Engineer: Our target is the WXG100 family type VII secretion target from Corynebacterium kutscheri, perhaps one domain of it. Its surface poses a mixed problem: greasy and aromatic residues lie among many arginines, so a binder has to cover oil without leaving charge unanswered. Here are the two chains, each numbered along its own sequence.
Target sequence: MSFISLNVKEAQEQLRAMLSEAEKQLQIHISSSPELTPSQCGRDFQEFGQKLNIYYRRHHERTTRRYEQLIAALRTGIRNVEELSEQDRDFARKLGEIS
Starting binder, a 94-residue minibinder: DDRHDLETAVKYLAAIALEAKLEIEEIEKFEEKIKREGRKKRKKKKPDDDDDDERRDRLRRIFEKFMKHAKNFLKLLKKLAKFLKKLGKEVEES

Predicted complex (target, then binder):
């Protein structure tokens, strides 16, 4: 009963909303500069600013990759839901034709 | 096979969530280190330099943005993982 009654539309809406939000957050993130200038940290923070900039650039890149992975996973999830729905509908149709 | 594919996706999302959580912890530790080193240097030199305070506020705002995005990312990932596990159980029961 729950197999046949899977609400594909509701599942797809949830996954697409999550995808849209992830894509939005990725765009906000990549529009942010990964660069800090040493002068932004002041003269007392010279060594600091260099380490901060290296870390910030690395973090910016890692975060970009994580959003890309999430987006890929969401697109796979959407396709999997669509394939399950198609299989359920196709199976029910074939049973009706045989009987 | 569909159950295994969903279980694999959940495991993959869990690994990404762990990396994001560790990154959040790294950001927090690094921000605290920067704050401590800034306080030590200000005590050694004139502490009322408005340029340094403005720069520190700017850096704090940047870290706050990363922290918010990282937490939102983790929240979305957890929702997706729960949804995929529920879907996998429904397929198994059929």
């Amino acid at each position: 009963m729950s197999f046949i009654s899977l609400n594909v539309k509701e599942a797809q809406e949830q996954l697409r909303a999550m995808l849209s939000e992830a894509e939005k957050q990725l765009q906000i993130h990549i529009s942010s500069s990964p660069e800090l200038t040493p002068s932004q940290c002041g003269r007392d923070f010279q060594e600091f600013g260099q380490k901060l900039n290296i870390y910030y650039r690395r973090h910016h890149e890692r975060t970009t990759r994580r959003y890309e992975q999430l987006i890929a996973a969401l697109r796979t999830g959407i396709r999997n839901v669509e394939e399950l729905s198609e299989q359920d509908r196709d199976f029910a149709r074939k049973l009706g034709e045989i009987s | 096979d569909d159950r295994h594919d969903l279980e694999t996706a959940v495991k993959y999302l869990a690994a990404i969530a762990l990396e994001a959580k560790l990154e959040i912890e790294e950001i927090e530790k690094f921000e605290e280190k920067i704050k401590r080193e800034g306080r030590k240097k200000r005590k050694k030199k004139k502490p009322d330099d408005d340029d340094d305070d403005e720069r520190r506020d700017r850096l704090r705002r940047i870290f706050e943005k990363f922290m918010k995005h990282a937490k939102n990312f983790l929240k979305l990932l957890k929702k997706l993982a729960k949804f995929l596990k529920k879907l996998g159980k429904e397929v198994e029961e059929s």

Analyst: The binder is two helices joined by a lysine- and aspartate-rich loop. Keep in mind that every structure here is a computed model, and every verdict on binding is inferred from such models; nothing has been measured.

Engineer: The first mutant carries E23S and E26L in helix 1 and R56Q early in helix 2. What happens to binding of the target?

Analyst: Binding probably deteriorates, so the starting binder remains the working design. Neither it nor the mutant has a docked pose we can trust, so contacts can't explain the result. One possibility is that losing two acids hurts against an arginine-rich surface, but three mutations arrive together.

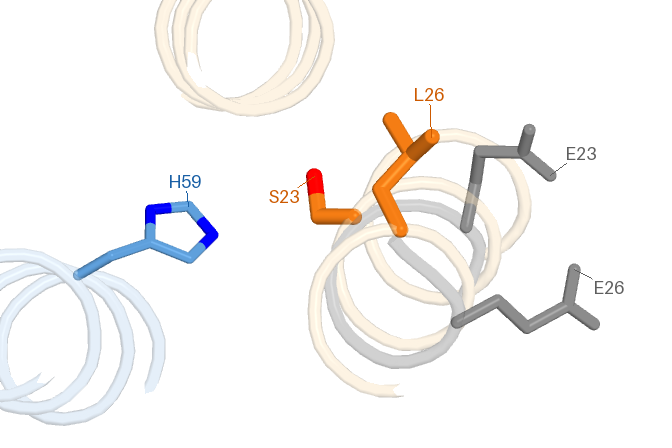
E23S and E26L in close-up, with the old side chains gray, the new ones orange and target residue H59 blue; the old binder is laid onto the new pose. Throughout, dashed lines are the polar contacts of just the one model drawn; the discussion ignores those that don't recur across predictions.

Engineer: Next come D2M at the start of helix 1, E23S again, and R55H in helix 2. In terms of binding, is this variant an improvement or a regression over the working design?

Analyst: A regression, by prediction, and the working design stays. The placement is still unreliable, so there is no contact to blame. E23S is common to both mutants so far, which makes the loss of that acid a suspect, not a culprit.

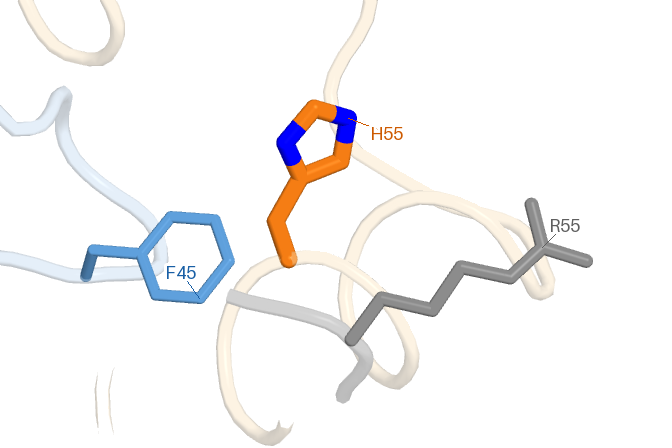
R55H in close-up, with target residue F45 and the old binder laid onto the new pose.

Engineer: Now E19R and E26Q in helix 1, with L59I in helix 2. Any binding penalty?

Analyst: Yes, a predicted penalty, and the working design is unchanged. L59I is a mild swap of one greasy side chain for another. E19R is drastic: it turns an acid into a base, which may be unwelcome near so many target arginines. Without a dependable pose, that stays a guess.

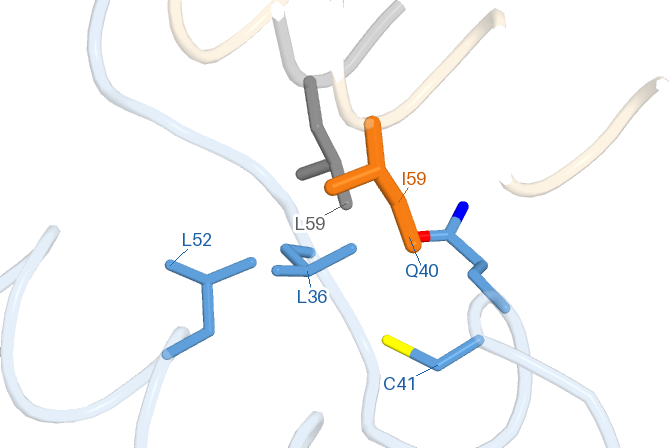
L59I in close-up, with target residues L36, Q40, C41 and L52.

Engineer: The next mutant has R55Q and L76M in helix 2, plus S94G at the C-terminal tail. Does it undermine what the working design already does well?

Analyst: No, it is expected to keep pace, and we carry on from the same working design. L76M keeps a greasy side chain of similar size, which may be why little changes. The pose is too uncertain to say what R55 or S94 does.

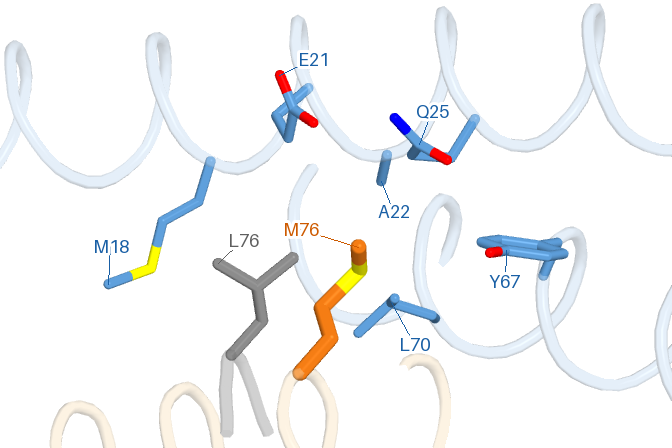
L76M in close-up, with target residues M18, E21, A22, Q25, Y67 and L70.

Engineer: Then E37D near the end of helix 1, R56P early in helix 2, and E93L near the C-terminus. Where does this variant stand relative to the working design?

Analyst: Level with it, as far as the models can tell, so nothing is carried forward. E37D keeps its negative charge. Proline often disrupts a helix, but is better tolerated near a helix start, where R56 sits. No reliable contacts exist to test either point.

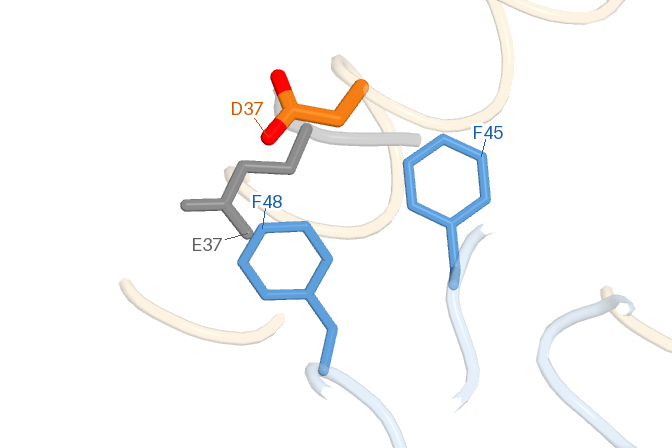
E37D in close-up, with target residues F45 and F48.

Engineer: Next, three mutations in helix 2: R58H, L59H and E90M. What happens to binding of the target?

Analyst: Binding probably improves, and by a wide margin; this mutant becomes the working design. It also gives us a pose worth reading. The binder's H58 hydrogen-bonds to target Q40 and packs against it, its H59 rests on L36, C41 and L52, and M90 touches N7. Histidine can offer both polarity and a flat ring, which may suit this mixed patch. The three mutations share the credit.

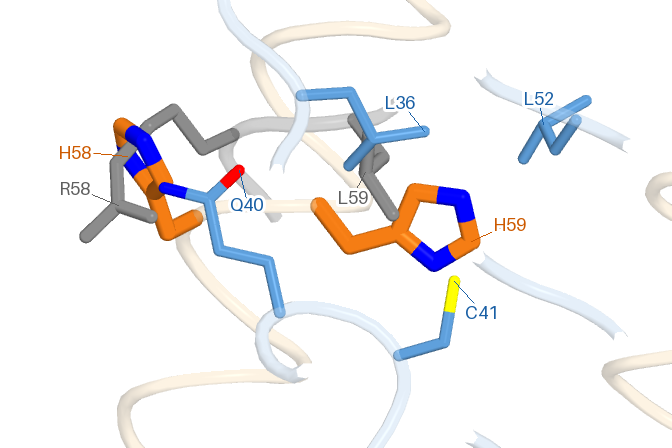
R58H and L59H in close-up, with target residues L36, Q40, C41 and L52.

Engineer: With a pose to read, take D52L at the start of helix 2. Is it an improvement or a regression over the working design?

Analyst: A regression, and a large one by prediction, so D52 stays. The aspartate hydrogen-bonds to the backbone of target R43; L52 makes no lasting contact. A leucine side chain cannot hydrogen-bond, a likely part of the cost. Helix 1 suffers too: E26 loses its salt bridge with target R58, I27 leaves Y56 and E31 leaves L52. New contacts from I62 to Y56 and F66 to P34 don't appear to compensate.

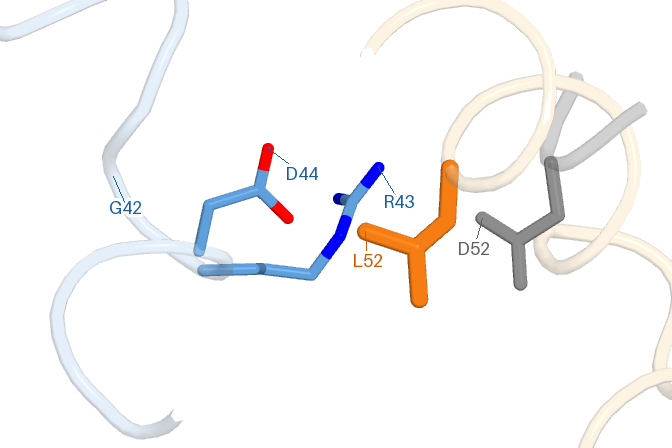
D52L in close-up, with target residues G42, R43 and D44.

Engineer: Now L87I, towards the end of helix 2. Any binding penalty?

Analyst: None predicted, and no bonus either; the working design keeps L87. The leucine only grazes target V81, while I87 packs against both L15 and V81. The two side chains are equally greasy and equal in size, which fits a tie.

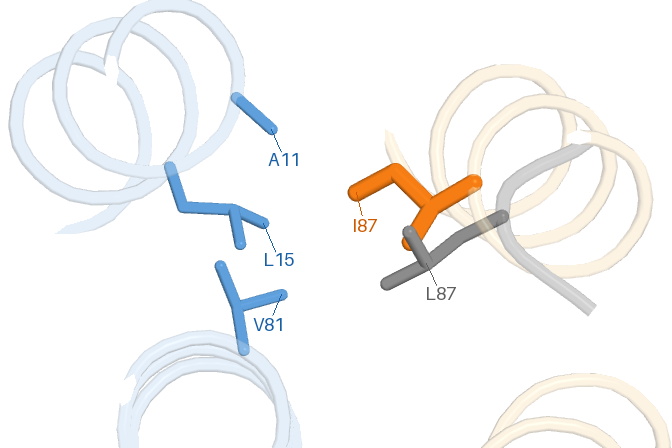
L87I in close-up, with target residues A11, L15 and V81.

Engineer: Then H69W, midway along helix 2. Does it undermine what the working design already does well?

Analyst: No, it is predicted to build on it, a plain gain, and it becomes the new working design. H69 has no steady partner, whereas W69 packs on target I28. A large aromatic side chain covering an exposed isoleucine is a reasonable explanation. K46 in the loop also gains a salt bridge with D44, while the binder's H59 lets go of L52.

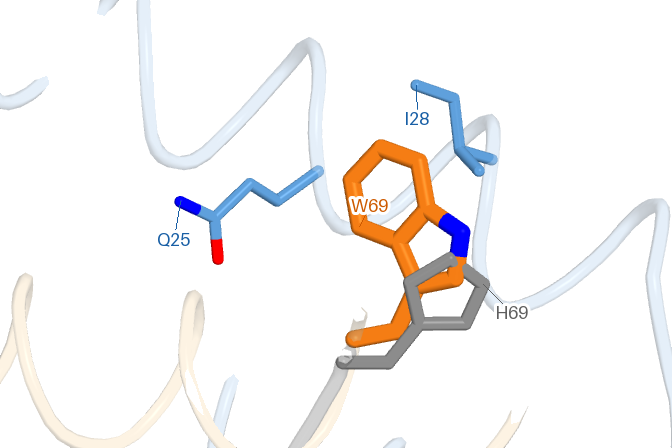
H69W in close-up, with target residues Q25 and I28.

Engineer: On that background, I34M in helix 1. Where does it stand relative to the working design?

Analyst: Far behind it, according to the models, so I34 stays. Its own contacts don't explain this: I34 packs on target F48, and M34 reaches both F48 and L52. The losses are nearby, where I24 leaves target H59, I27 leaves Y55 and K33 leaves F48. Perhaps the more flexible methionine disturbs its neighbours. The binder's H59 regains L52 and I62 reaches Y56, without rescuing the prediction.

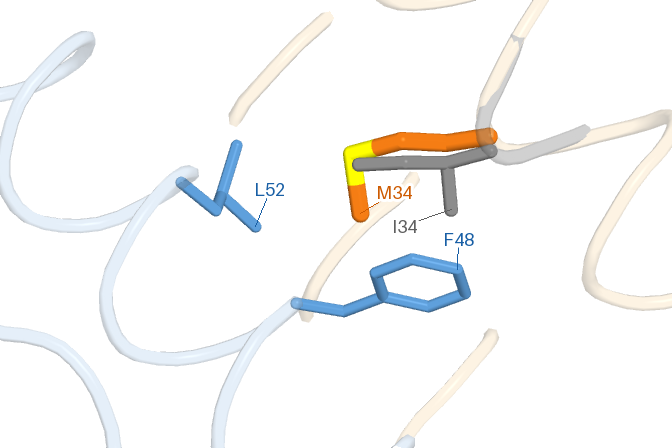
I34M in close-up, with target residues F48 and L52 and the old binder laid onto the new pose.

Engineer: Next is E23Y in helix 1, on its own. What happens to binding of the target?

Analyst: Binding probably deteriorates badly, and E23 is kept. The glutamate hydrogen-bonds to target H59, packs on it, and forms salt bridges with R62 and R66. Y23 still packs on H59 and R62 and hydrogen-bonds to T63 and to the backbone of H59, but it has no negative charge to answer two arginines. That is the likeliest reason. I24 also loses H59, and I27 loses Y55 and Y56.

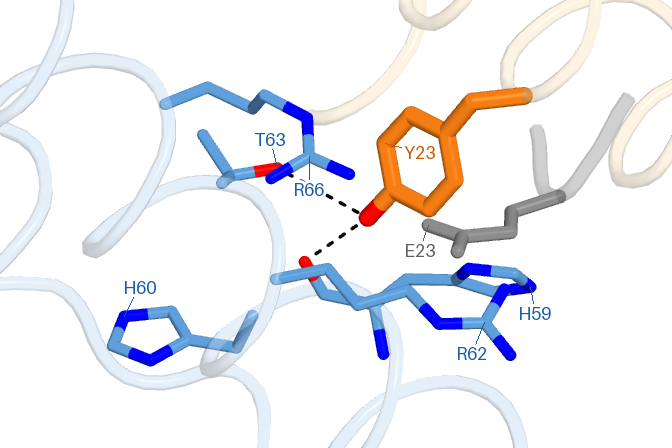
E23Y in close-up, with target residues H59, H60, R62, T63 and R66.

Engineer: Now I27R in helix 1 with K65R and F73I in helix 2. Is this an improvement or a regression?

Analyst: A regression, again a large one by prediction, and the working design stands. In it, I27 packs on target Y55 and Y56, F73 packs on T63, R66 and Y67, and K65 merely brushes S32. The mutant has no trustworthy pose. I27R puts charge where a greasy side chain met two aromatic rings, a plausible cause, though F73I also trims a large aromatic and the models can't separate them.

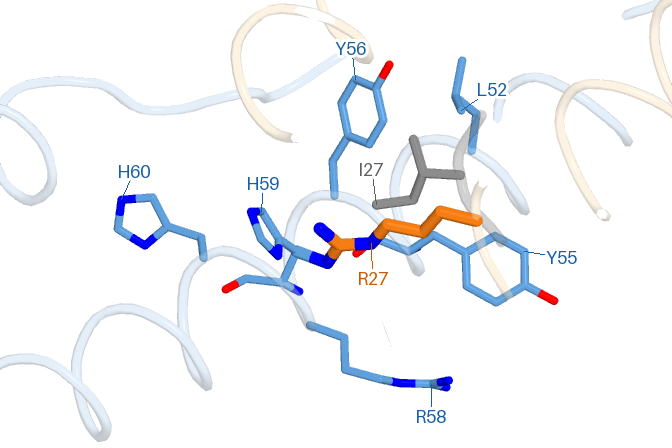
I27R in close-up, with target residues L52, Y55, Y56, R58, H59 and H60.

Engineer: Then L6F and I34M in helix 1, with I62T in helix 2. Any binding penalty?

Analyst: Yes, a plain one is expected, so none of the three is adopted. F6 gains target N80 and L84, where L6 had no steady partner, and M34 adds C41 and L52 to F48. But T62 loses the packing I62 had on L36, perhaps because threonine is less greasy. D52 drops its salt bridge with R43, and H58 leaves Q40. The blame can't be divided.

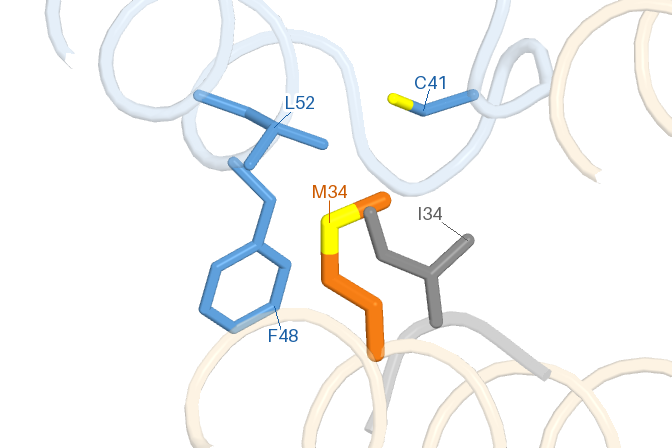
I34M in close-up, with target residues C41, F48 and L52.

Engineer: The next mutant combines E19K and F30Q in helix 1 with F66M in helix 2. Does it undermine what the working design already does well?

Analyst: Yes, severely, by prediction, and the working design is retained. The whole binder shifts on the target. E19 gives up its salt bridge with R66, and K19, now of like charge, only skims that arginine. F30 covers F48, K51, L52 and Y55; Q30 keeps only Y55, with a hydrogen bond. M66 holds Y56 and H59 and adds Y55. Losing an acid and a large aromatic together may explain the drop, but neither is isolated.

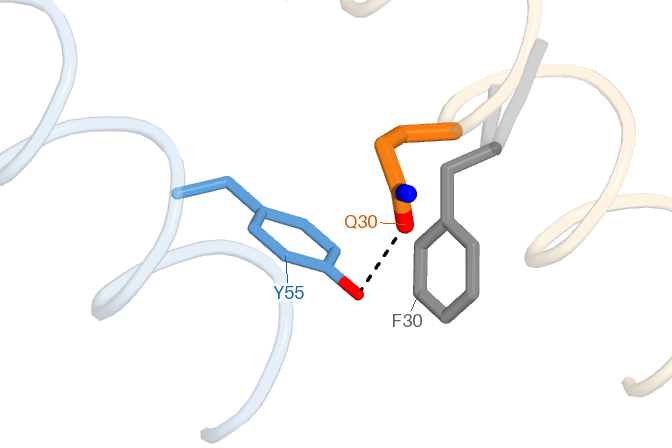
F30Q in close-up, with target residue Y55 and the old binder laid onto the new pose.

Engineer: F30Q returns, now with I34M and I62T. Where does this variant stand relative to the working design?

Analyst: Behind it, plainly, in the predictions; the working design holds. Q30 keeps K51, L52 and Y55 but loses F48, and a polar side chain is probably a poorer cover for this greasy patch. M34 gains C41, F45 and L52, yet T62 again loses L36. E23 no longer packs on H59, H58 leaves Q40, and D52 now sits close to D44, a like charge. The cost belongs to the set.

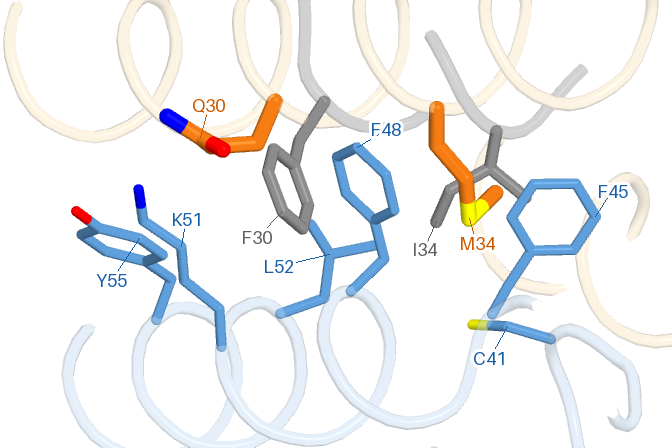
F30Q and I34M in close-up, with target residues C41, F45, F48, K51, L52 and Y55.

Engineer: And L87I once more, this time with W69 in place. What happens to binding of the target?

Analyst: Binding probably stays level, so L87 remains. Here L87 packs on target V81, while I87 only grazes V81, L6 and F91. L80 picks up A73, but K46 loses D44 and the binder's H59 loses C41. Similar size and greasiness again fit a tie, though the contacts alone might have suggested a small loss.

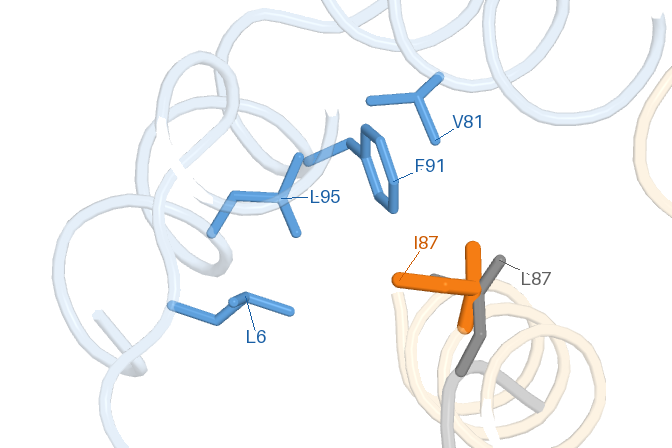
L87I in close-up, with target residues L6, V81, F91 and L95.

Engineer: So which design finishes on top?

Analyst: The H69W mutant, which also carries R58H, L59H and E90M. It is predicted to be far better than the starting binder, with a confidently modelled interface.
Final binder: DDRHDLETAVKYLAAIALEAKLEIEEIEKFEEKIKREGRKKRKKKKPDDDDDDERRDHHRRIFEKFMKWAKNFLKLLKKLAKFLKKLGKMVEES

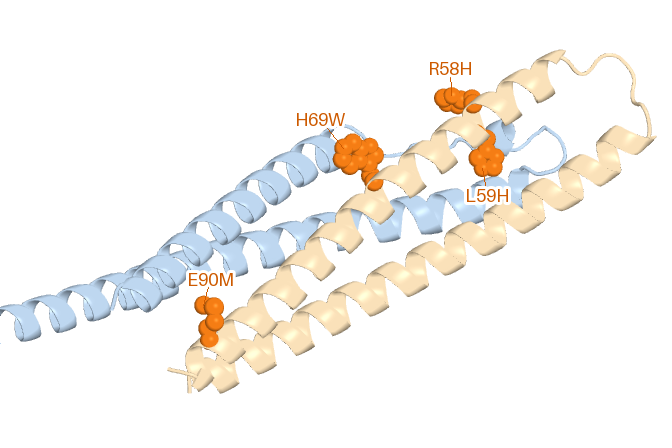
The whole final complex, with the target pale blue, the binder pale orange and the side chains that differ from the start shown as orange spheres.

Engineer: What does this target want from a binder?

Analyst: The predictions favor acids facing the target's arginines. E23 meets R62 and R66, and replacing it with tyrosine alone is costly. D52 meets R43, and leucine alone fails there. E19 meets R66 and E26 meets R58; changes to them also lose, but always in company.

Between those acids, helix 1 needs greasy side chains: I27 on Y55 and Y56, F30 across F48, K51, L52 and Y55, and I34 on F48. Only I34M is tested alone, and it shows that extra contacts at one position don't guarantee a better prediction.

In helix 2, histidines at 58 and 59 suit the patch around Q40, L36 and C41, though they arrived with E90M. I62 adds grease on L36. A large aromatic at 69 covers I28, the clearest single gain. Further along, F73, L76, L77, L80 and F83 form a greasy strip over residues such as M18 and L70, and position 87 accepts leucine or isoleucine. Lysines fit only where the target offers an acid, as K41 and K46 do beside D44.

What to avoid, then, is removing acids that face arginines, placing positive charge there or between the tyrosines, and putting polar side chains where the helices cover grease.